A lone tryptophan lay among the phenylalanines and tyrosines of a largely helical site, bordered by lysines, on a Bacillales protein annotated as containing a Phage-Barnase-EndoU-ColicinE5/D-RelE like nuclease 4 domain.

The target sequence: MNPYIYQFEIVDESGEKPVKRTIELRFDQENFCHLFGLESIVRRHVRNTGPYKGQAGWDTIKNGIIDFSDLKVKNKGGFTDNKARFVFFYLVPRLFESPKGLLFDPDKVSVNTYVDCELLFYDQFQKTYVHIGIMEDINLGYYIPKTFLIEKMTKQSDGQKYIKRQQTIHVTKISKEEIEII

The starting design, a 69-residue minibinder: MKEEYKKYLKKINNAKTVKEYDKVMEELAKELEDAEDVDEFDKLFSLRELVDLREFSFPKFNKLAKEEQ

Predicted complex (target, then binder):
Amino acid sequence: MNPYIYQFEIVDESGEKPVKRTIELRFDQENFCHLFGLESIVRRHVRNTGPYKGQAGWDTIKNGIIDFSDLKVKNKGGFTDNKARFVFFYLVPRLFESPKGLLFDPDKVSVNTYVDCELLFYDQFQKTYVHIGIMEDINLGYYIPKTFLIEKMTKQSDGQKYIKRQQTIHVTKISKEEIEII
Amino acid sequence: MKEEYKKYLKKINNAKTVKEYDKVMEELAKELEDAEDVDEFDKLFSLRELVDLREFSFPKFNKLAKEEQ
């Protein structure tokens, strides 16, 4: 079994009739850099962001061409702003075991957001909400991760910035055998 | 390979249940979160090691979770 491919059953009750469907999510190497915000860290500090995104970004890291020293020189503050992604990324498989799901609408977030996803899966780990936003790639016919968001509970925030007022959907992780039944 | 990365790689490899794995990853997250800047973080894990950690940790967790179903 490829450990980066997941299947979910989604029950969406937001319309007049409940909609039940199965989706496939692929967590490929080319999605890695975007979820850590590497392109965002360097965007205003390099002419070419290509080495910091997609499969090229993954390969560039694996080959030792890009490291934290490089990110520090280019945008030390950008690392700090994205540090939580580096910290919490490795909880994603646990999140997918029993995800809470939202049909995500950016207009329902109380502040302006550039979050661009169809579905938002999340869970709470101690005082931290970890979210992964996914969207179907129309050309490929499966879902890919589009955003990775960390919101901590503080004195001033319950951490639910991206969760409040969103439409809940029911999400169940399933196997390929379960897909054939459903 | 950094010493802290080696420590967690061993702990992840030795986990025999989802619960044991989860405890290791919570400990790791706390330690990484306590690193206040990029220099402190880099002392614990290199950027390459974060890539390698994905390649090691995702398969391990999914195997343990499947075995417990």

Every structure and binding effect described here was predicted by computation, not measured. Each step made substitutions in the incumbent, the best design so far, and these were kept only if the result came out ahead. Substitutions are always in the binder, while three-letter names denote target residues unless marked otherwise.

The first step changed tyrosine 5 to phenylalanine, serine 46 to threonine and arginine 54 to methionine. The tyrosine lay off the interface and the serine grazed Phe68. The helix 4 arginine lay against Phe32, Trp58 and Phe89 and hydrogen-bonded to Tyr4 and Phe27. This design came out ahead in the prediction and became the incumbent. Methionine settled against Phe89 and Tyr90, while its companions touched little or nothing. These aromatic surroundings may have preferred an uncharged chain, though that substitution was not isolated.

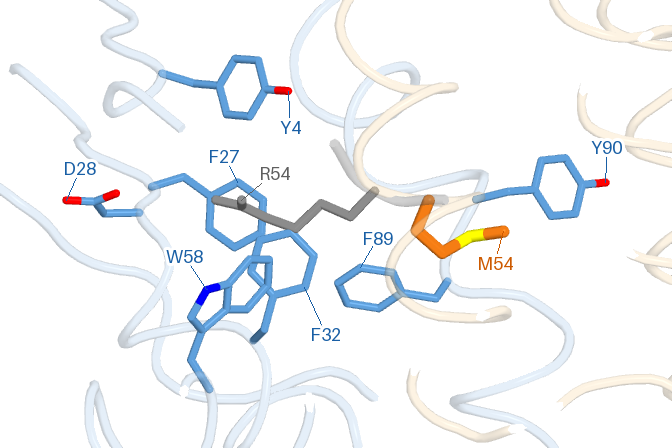
Arginine 54 to methionine near Phe32, Trp58, Phe89 and Tyr90, with the old side chain gray, the new one orange and target residues blue. Only one of the repeated predictions is pictured each time, with dashes for its possible hydrogen bonds; a bond that most other predictions lack is treated as absent in the text.

Next came glutamate 36 to phenylalanine in helix 2, with leucine 47 to methionine, leucine 50 to tyrosine and proline 59 to aspartate in helix 4. Glutamate had brushed Lys83 and proline Tyr4; leucine 47 had touched Ile61, Ile66, Asp67 and Phe68, and leucine 50 Phe86. The prediction put this variant ahead, and all four were carried forward. Phenylalanine met Phe79, Lys83 and Phe86, methionine reached Leu71, and aspartate hydrogen-bonded to Tyr4. Tyrosine lay against Phe36, Phe68 and Phe86, hydrogen-bonding to the Phe86 backbone. Fuller packing or the added hydrogen bonds could have been responsible.

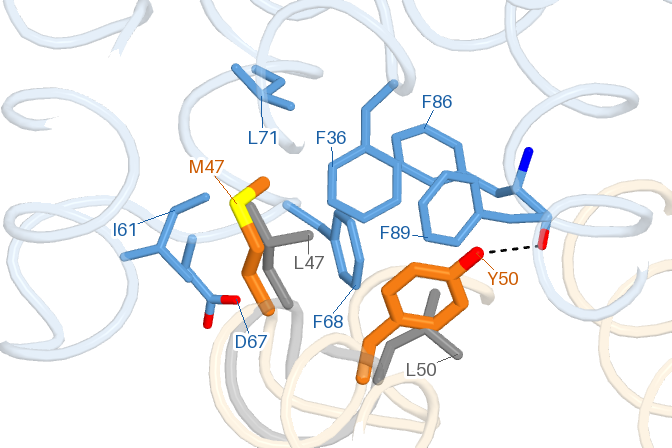
Leucine 47 to methionine and leucine 50 to tyrosine, with Phe36, Ile61, Phe68, Leu71 and Phe86.

The third step took leucine 32 to phenylalanine, glutamate 33 to isoleucine and asparagine 62 to isoleucine. The first two, in helix 2, touched Val87, with glutamate also salt-bridging Lys152; asparagine hydrogen-bonded to Tyr6. The design finished level in the prediction. Val87 stayed covered and position 62 met Tyr4 and Pro93, so the lost polar links seemed replaceable.

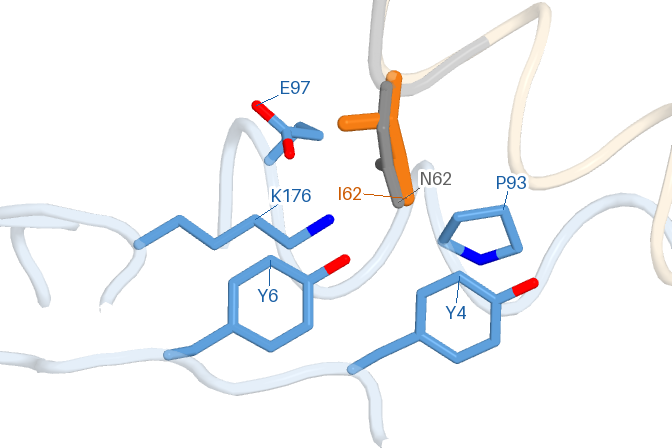
Asparagine 62 to isoleucine, with Tyr4, Tyr6 and Pro93.

Glutamate 26 to tryptophan came with phenylalanine 41 to alanine and tyrosine 50 to phenylalanine. Glutamate had skimmed Tyr90, the helix 3 phenylalanine had touched Phe68, Phe79 and Phe86, and tyrosine had bonded to Phe86. Predicted binding was essentially unchanged. Tryptophan found Gln126, alanine nearly lost contact, and position 50 kept its aromatic neighbours. Neither the ring at 41 nor the hydroxyl at 50 appeared essential.

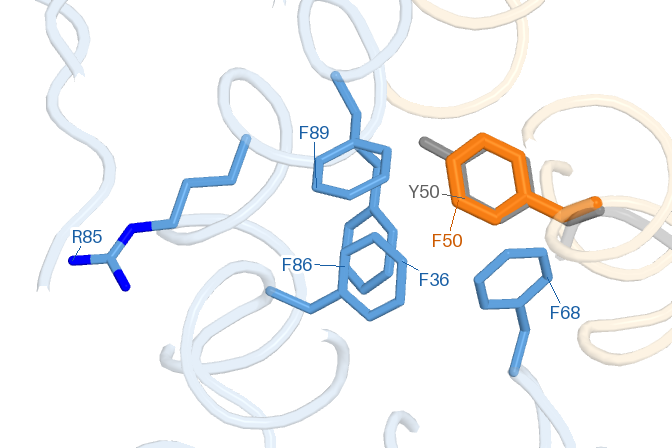
Tyrosine 50 to phenylalanine, with Phe36, Phe68 and Phe86.

Step five changed leucine 32 to methionine, aspartate 39 to glycine, phenylalanine 58 to methionine and phenylalanine 61 to histidine. Leucine had touched Val87, and the loop aspartate had paired with Lys72 and Lys76. In helix 4, position 58 had nestled among Tyr4, Phe27, Phe32, Phe89, Tyr90, Val92 and Pro93, and 61 against Pro93, Arg94 and Glu97. The prediction was a draw. Glycine lost the salt bridges, but the other replacements kept most contacts, suggesting that a long hydrophobic chain could serve at 58.

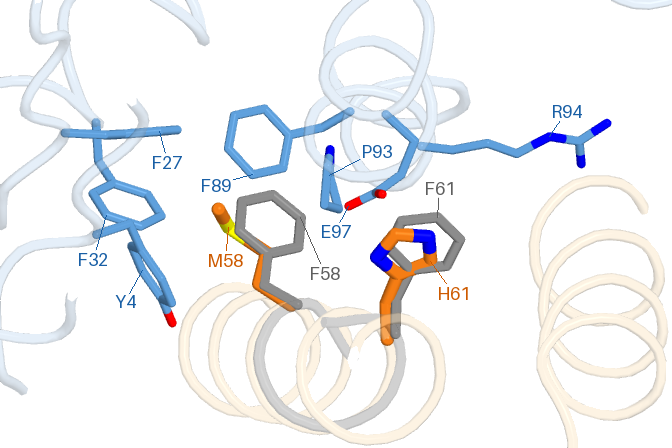
Phenylalanine 58 to methionine and phenylalanine 61 to histidine, with Tyr4, Phe27, Phe89, Pro93, Arg94 and Glu97.

Glutamate 55 to valine, phenylalanine 58 to valine and phenylalanine 61 to glycine followed. The helix 4 glutamate had touched Met1, Tyr4 and Trp58 and paired with Lys62; the rings had flanked Pro93. This design came out behind in the prediction. Position 55 lost its salt bridge, 58 retained only Tyr4 and Pro93, and glycine made no lasting contact. Uncovering so much hydrophobic surface was the likely cost.

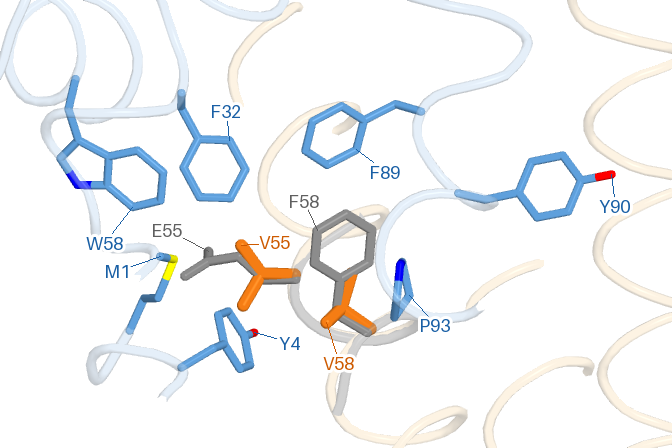
Phenylalanine 58 to valine and glutamate 55 to valine, with Met1, Tyr4, Trp58, Phe89 and Pro93.

The seventh step combined aspartate 22 to arginine, phenylalanine 36 to tyrosine, tyrosine 50 to isoleucine and glutamate 55 to lysine. The acids had paired with Arg94 and Lys62 respectively, and both rings had touched Phe86. In the prediction it fell behind. Both salt bridges disappeared, the new arginine faced Arg94, and positions 36 and 50 left Phe86. Charge repulsion and thinner packing were both plausible causes.

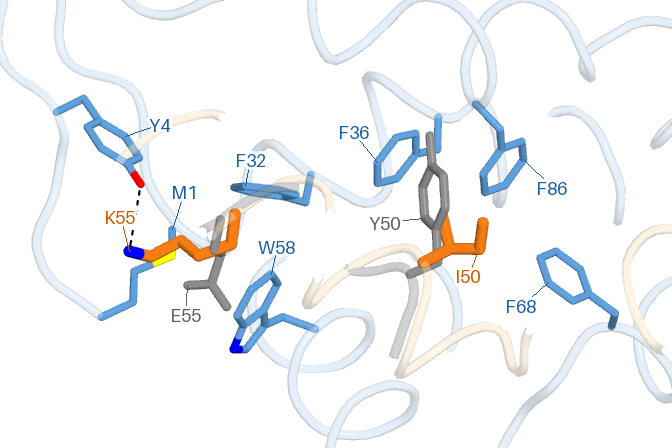
Glutamate 55 to lysine and tyrosine 50 to isoleucine, with Met1, Tyr4, Phe68 and Phe86.

Then came tyrosine 21 to phenylalanine, aspartate 37 to asparagine and methionine 47 to phenylalanine. Tyrosine had grazed Tyr90, aspartate had paired with Lys83, and methionine had sat among Ile61, Phe68 and Leu71. The prediction left it even with the incumbent. Position 21 lost contact, asparagine hydrogen-bonded to Lys83, and the ring at 47 added Phe36, Leu38 and Phe86. That pocket apparently accepted extra bulk without rewarding it.

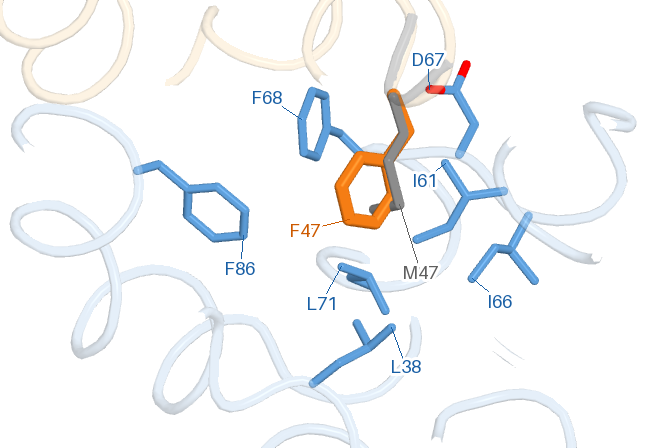
Methionine 47 to phenylalanine, with Leu38, Ile61, Phe68, Leu71 and Phe86.

Step nine changed leucine 32 to isoleucine, glutamate 33 to proline, phenylalanine 45 to methionine and phenylalanine 61 to methionine. The first pair had covered Val87, the loop residue 45 had brushed Asp67 and Phe68, and 61 had lain along Arg94. The design came out far behind in the prediction. Both methionines kept the old contacts, while proline traded Lys83, Val87 and Lys152 for Phe88. The contacts hardly explained so large a drop; proline may have distorted helix 2.

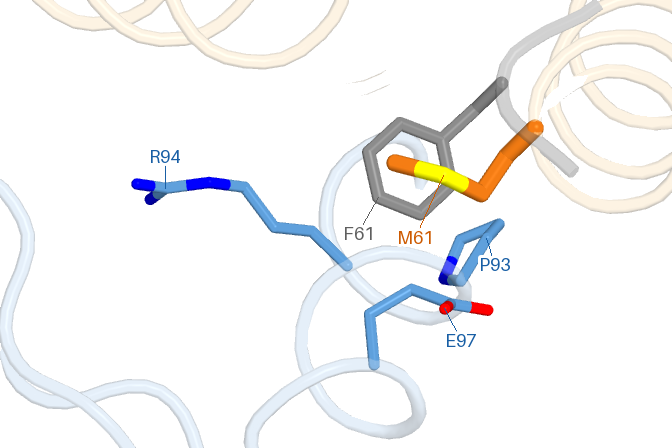
Phenylalanine 61 to methionine, with Pro93, Arg94 and Glu97.

Methionine 25 to glutamate was tried with aspartate 52 to lysine, phenylalanine 61 to glutamate and asparagine 62 to alanine. The old residues had engaged Tyr90, Lys62, the Pro93 patch and Tyr6, respectively. The prediction placed this variant behind. Position 25 still touched Tyr90 and 61 gained a salt bridge to Arg94, but the ring's packing and the links to Lys62 and Tyr6 were gone. The new ion pair probably could not repay those losses.

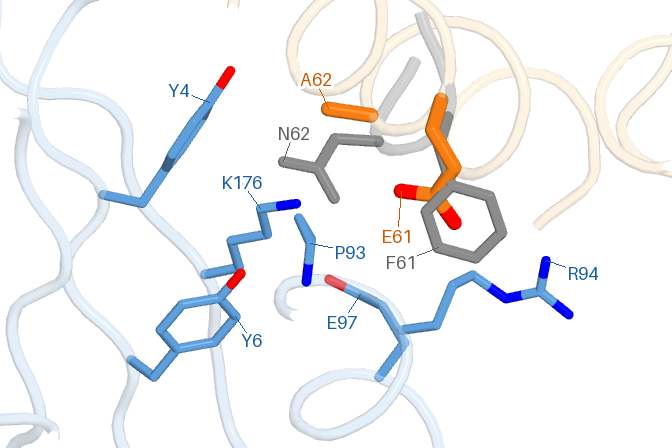
Phenylalanine 61 to glutamate and asparagine 62 to alanine, with Tyr4, Tyr6, Pro93, Arg94 and Glu97.

Helix 2 then received tyrosine 21 to histidine, glutamate 26 to arginine, leucine 32 to isoleucine and glutamate 33 to aspartate. The first two had skimmed Tyr90; the others had touched Val87, with 33 reaching Lys152. It came out neither ahead nor behind in the prediction. Histidine hydrogen-bonded to Arg94, isoleucine held Val87, and aspartate paired with Lys83 instead, suggesting an adaptable edge.

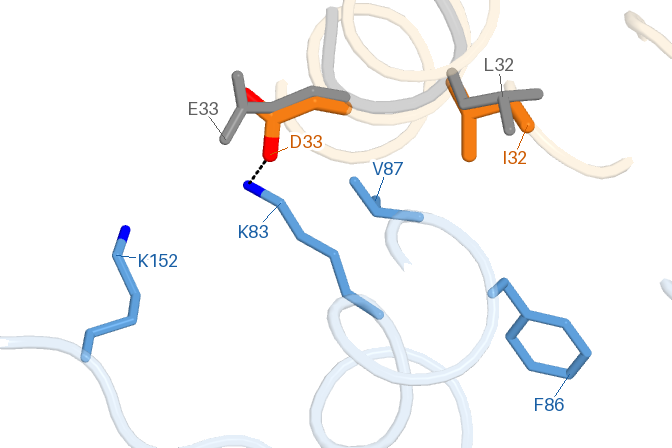
Glutamate 33 to aspartate and leucine 32 to isoleucine, with Lys83, Val87 and Lys152.

The twelfth step made arginine 48 to lysine, glutamate 55 to alanine and phenylalanine 61 to tyrosine. Arginine had bonded to the Lys62 backbone, glutamate had paired with that lysine, and the ring had spanned Pro93 to Glu97. The result was a tie in the prediction. Both links to Lys62 were lost and so looked dispensable, while tyrosine preserved the ring's contacts.

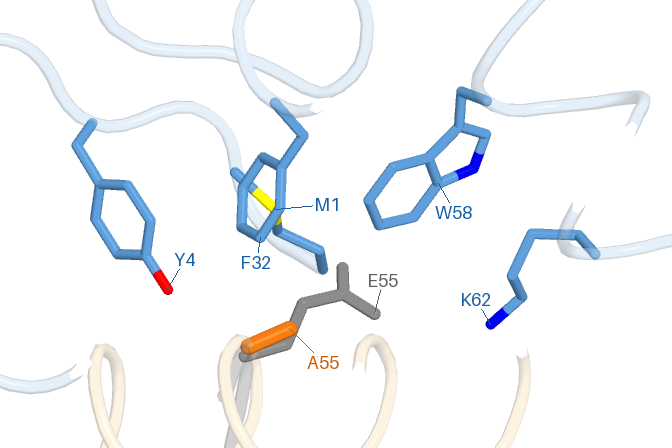
Glutamate 55 to alanine, with Met1, Tyr4, Trp58 and Lys62.

Phenylalanine 36 to leucine, methionine 47 to leucine and tyrosine 50 to phenylalanine came next, altering residues that together had covered Phe68, Leu71, Phe79 and Phe86. The prediction showed no real change. Position 36 only brushed Lys83 and 47 lost Leu71, but 50 held Phe68 and Phe86. The lost contacts were therefore doubtful explanations for the second step's gain.

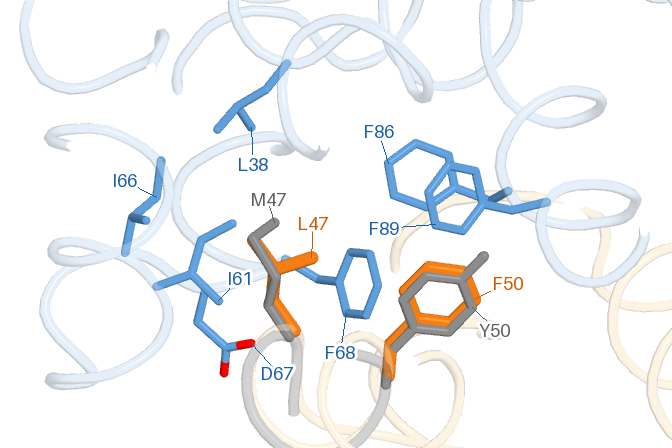
Methionine 47 to leucine and tyrosine 50 to phenylalanine, with Ile61, Phe68 and Phe86.

Step fourteen enlarged helix 4 residues: valine 51 to isoleucine, methionine 54 to tryptophan and glutamate 55 to arginine. Valine had touched Phe36, Trp58 and Ile61, methionine Phe89 and Tyr90, and glutamate Trp58 and Lys62. This design ended behind in the prediction. Isoleucine kept its neighbours, tryptophan added Phe36, and arginine lay against Tyr4, Phe32 and Trp58 without the salt bridge. Crowding or positive charge near Lys62 may have hurt.

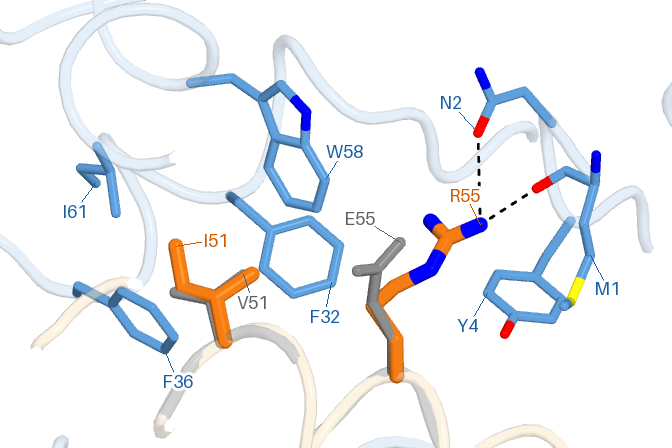
Glutamate 55 to arginine and valine 51 to isoleucine, with Met1, Tyr4, Phe32, Trp58 and Ile61.

Another step introduced glutamate 33 to alanine, phenylalanine 41 to tryptophan and arginine 48 to glutamine, where the old residues had met Lys152, Phe79 and Lys62, respectively, among other neighbours. It drew level in the prediction. Alanine kept only Val87, tryptophan exchanged Phe86 for Lys72, and glutamine preserved the hydrogen bond to Lys62. Neither charge seemed necessary.

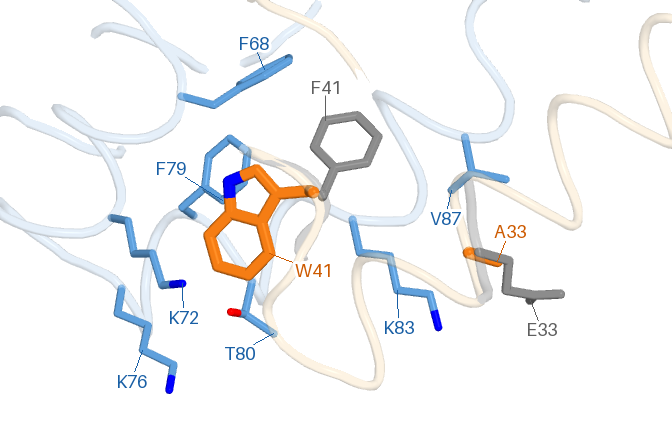
Phenylalanine 41 to tryptophan and glutamate 33 to alanine, with Phe68, Lys72, Phe79, Lys83 and Val87.

Methionine 25 to valine, alanine 29 to tryptophan, aspartate 37 to tyrosine and glutamate 55 to tyrosine were then combined. Methionine had touched Tyr90, alanine had grazed Val87 and Tyr90, and the acids had paired with Lys83 and Lys62. The prediction put the design far behind. Tryptophan pressed against Val87, Phe88 and Tyr90, position 55 added Phe32, and both salt bridges vanished. The binder's Val51 also left Phe36 and Ile61, hinting that the added bulk had unseated helix 4.

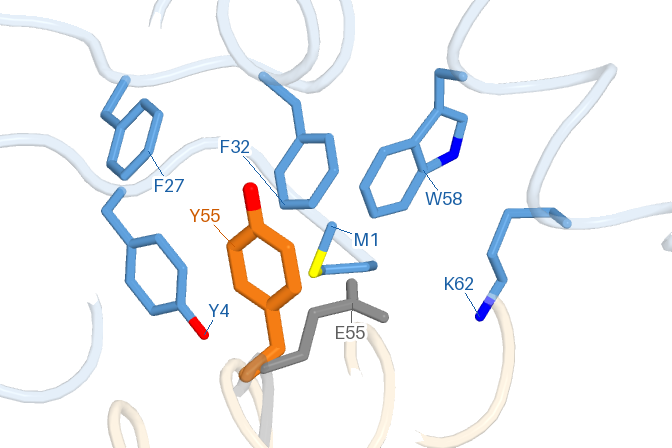
Glutamate 55 to tyrosine, with Met1, Tyr4, Phe32, Trp58 and Lys62.

Step seventeen changed methionine 25 to glutamine, leucine 32 to lysine and phenylalanine 58 to aspartate, residues that had touched Tyr90, Val87 and the aromatic pocket beside Pro93. It came out behind in the prediction. Glutamine kept Tyr90 and lysine bonded to the backbone of Phe86 and Val87, but aspartate touched only Met1. A short, charged side chain probably suited that pocket poorly.

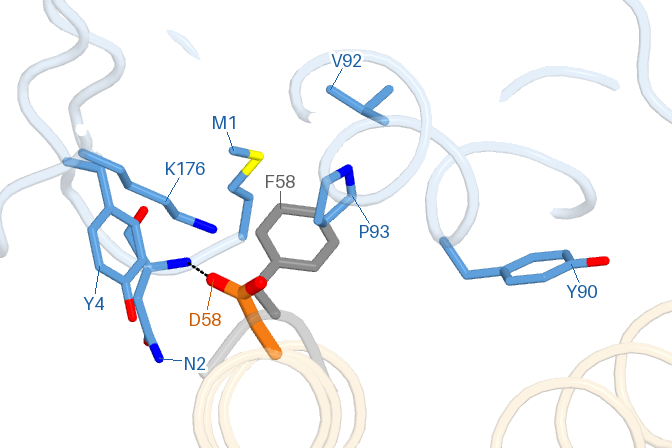
Phenylalanine 58 to aspartate, with Met1, Tyr4, Tyr90, Val92 and Pro93.

The best design was the second step's, carrying the substitutions of the first two steps. It came out ahead of the start in the prediction, with a confidently modelled interface.

Its sequence: MKEEFKKYLKKINNAKTVKEYDKVMEELAKELEDAFDVDEFDKLFTMREYVDLMEFSFDKFNKLAKEEQ

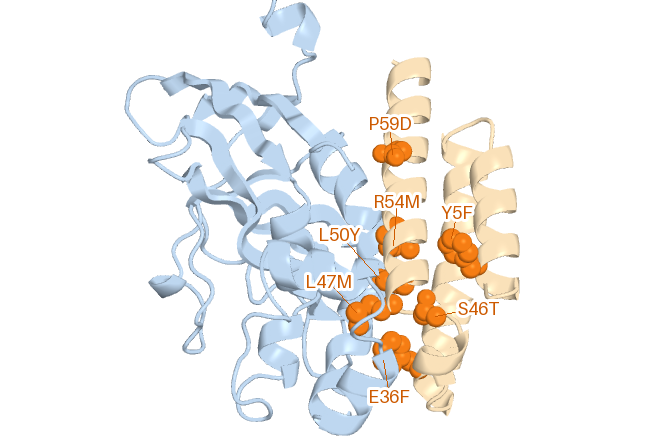
The final complex, with the target pale blue, the binder pale orange and side chains that differ from the start as orange spheres.

The predictions favored a hydrophobic face on binder helix 4, although no substitution was tested alone. That meant phenylalanine or methionine at 58 between Tyr4 and Pro93, a ring at 61 along Arg94, and methionine at 54 against Phe89 and Tyr90. It also meant a ring at 50 against Phe68 and Phe86, and leucine, methionine or phenylalanine at 47 near Ile61. Binder positions 36 and 41 were more forgiving, and acids facing the target's lysines fitted well, though several proved expendable. The predictions disfavored designs with small or charged residues at 58 or 61, positive charge at 22, 52 or 55, large rings at 29, 54 or 55, or proline within helix 2.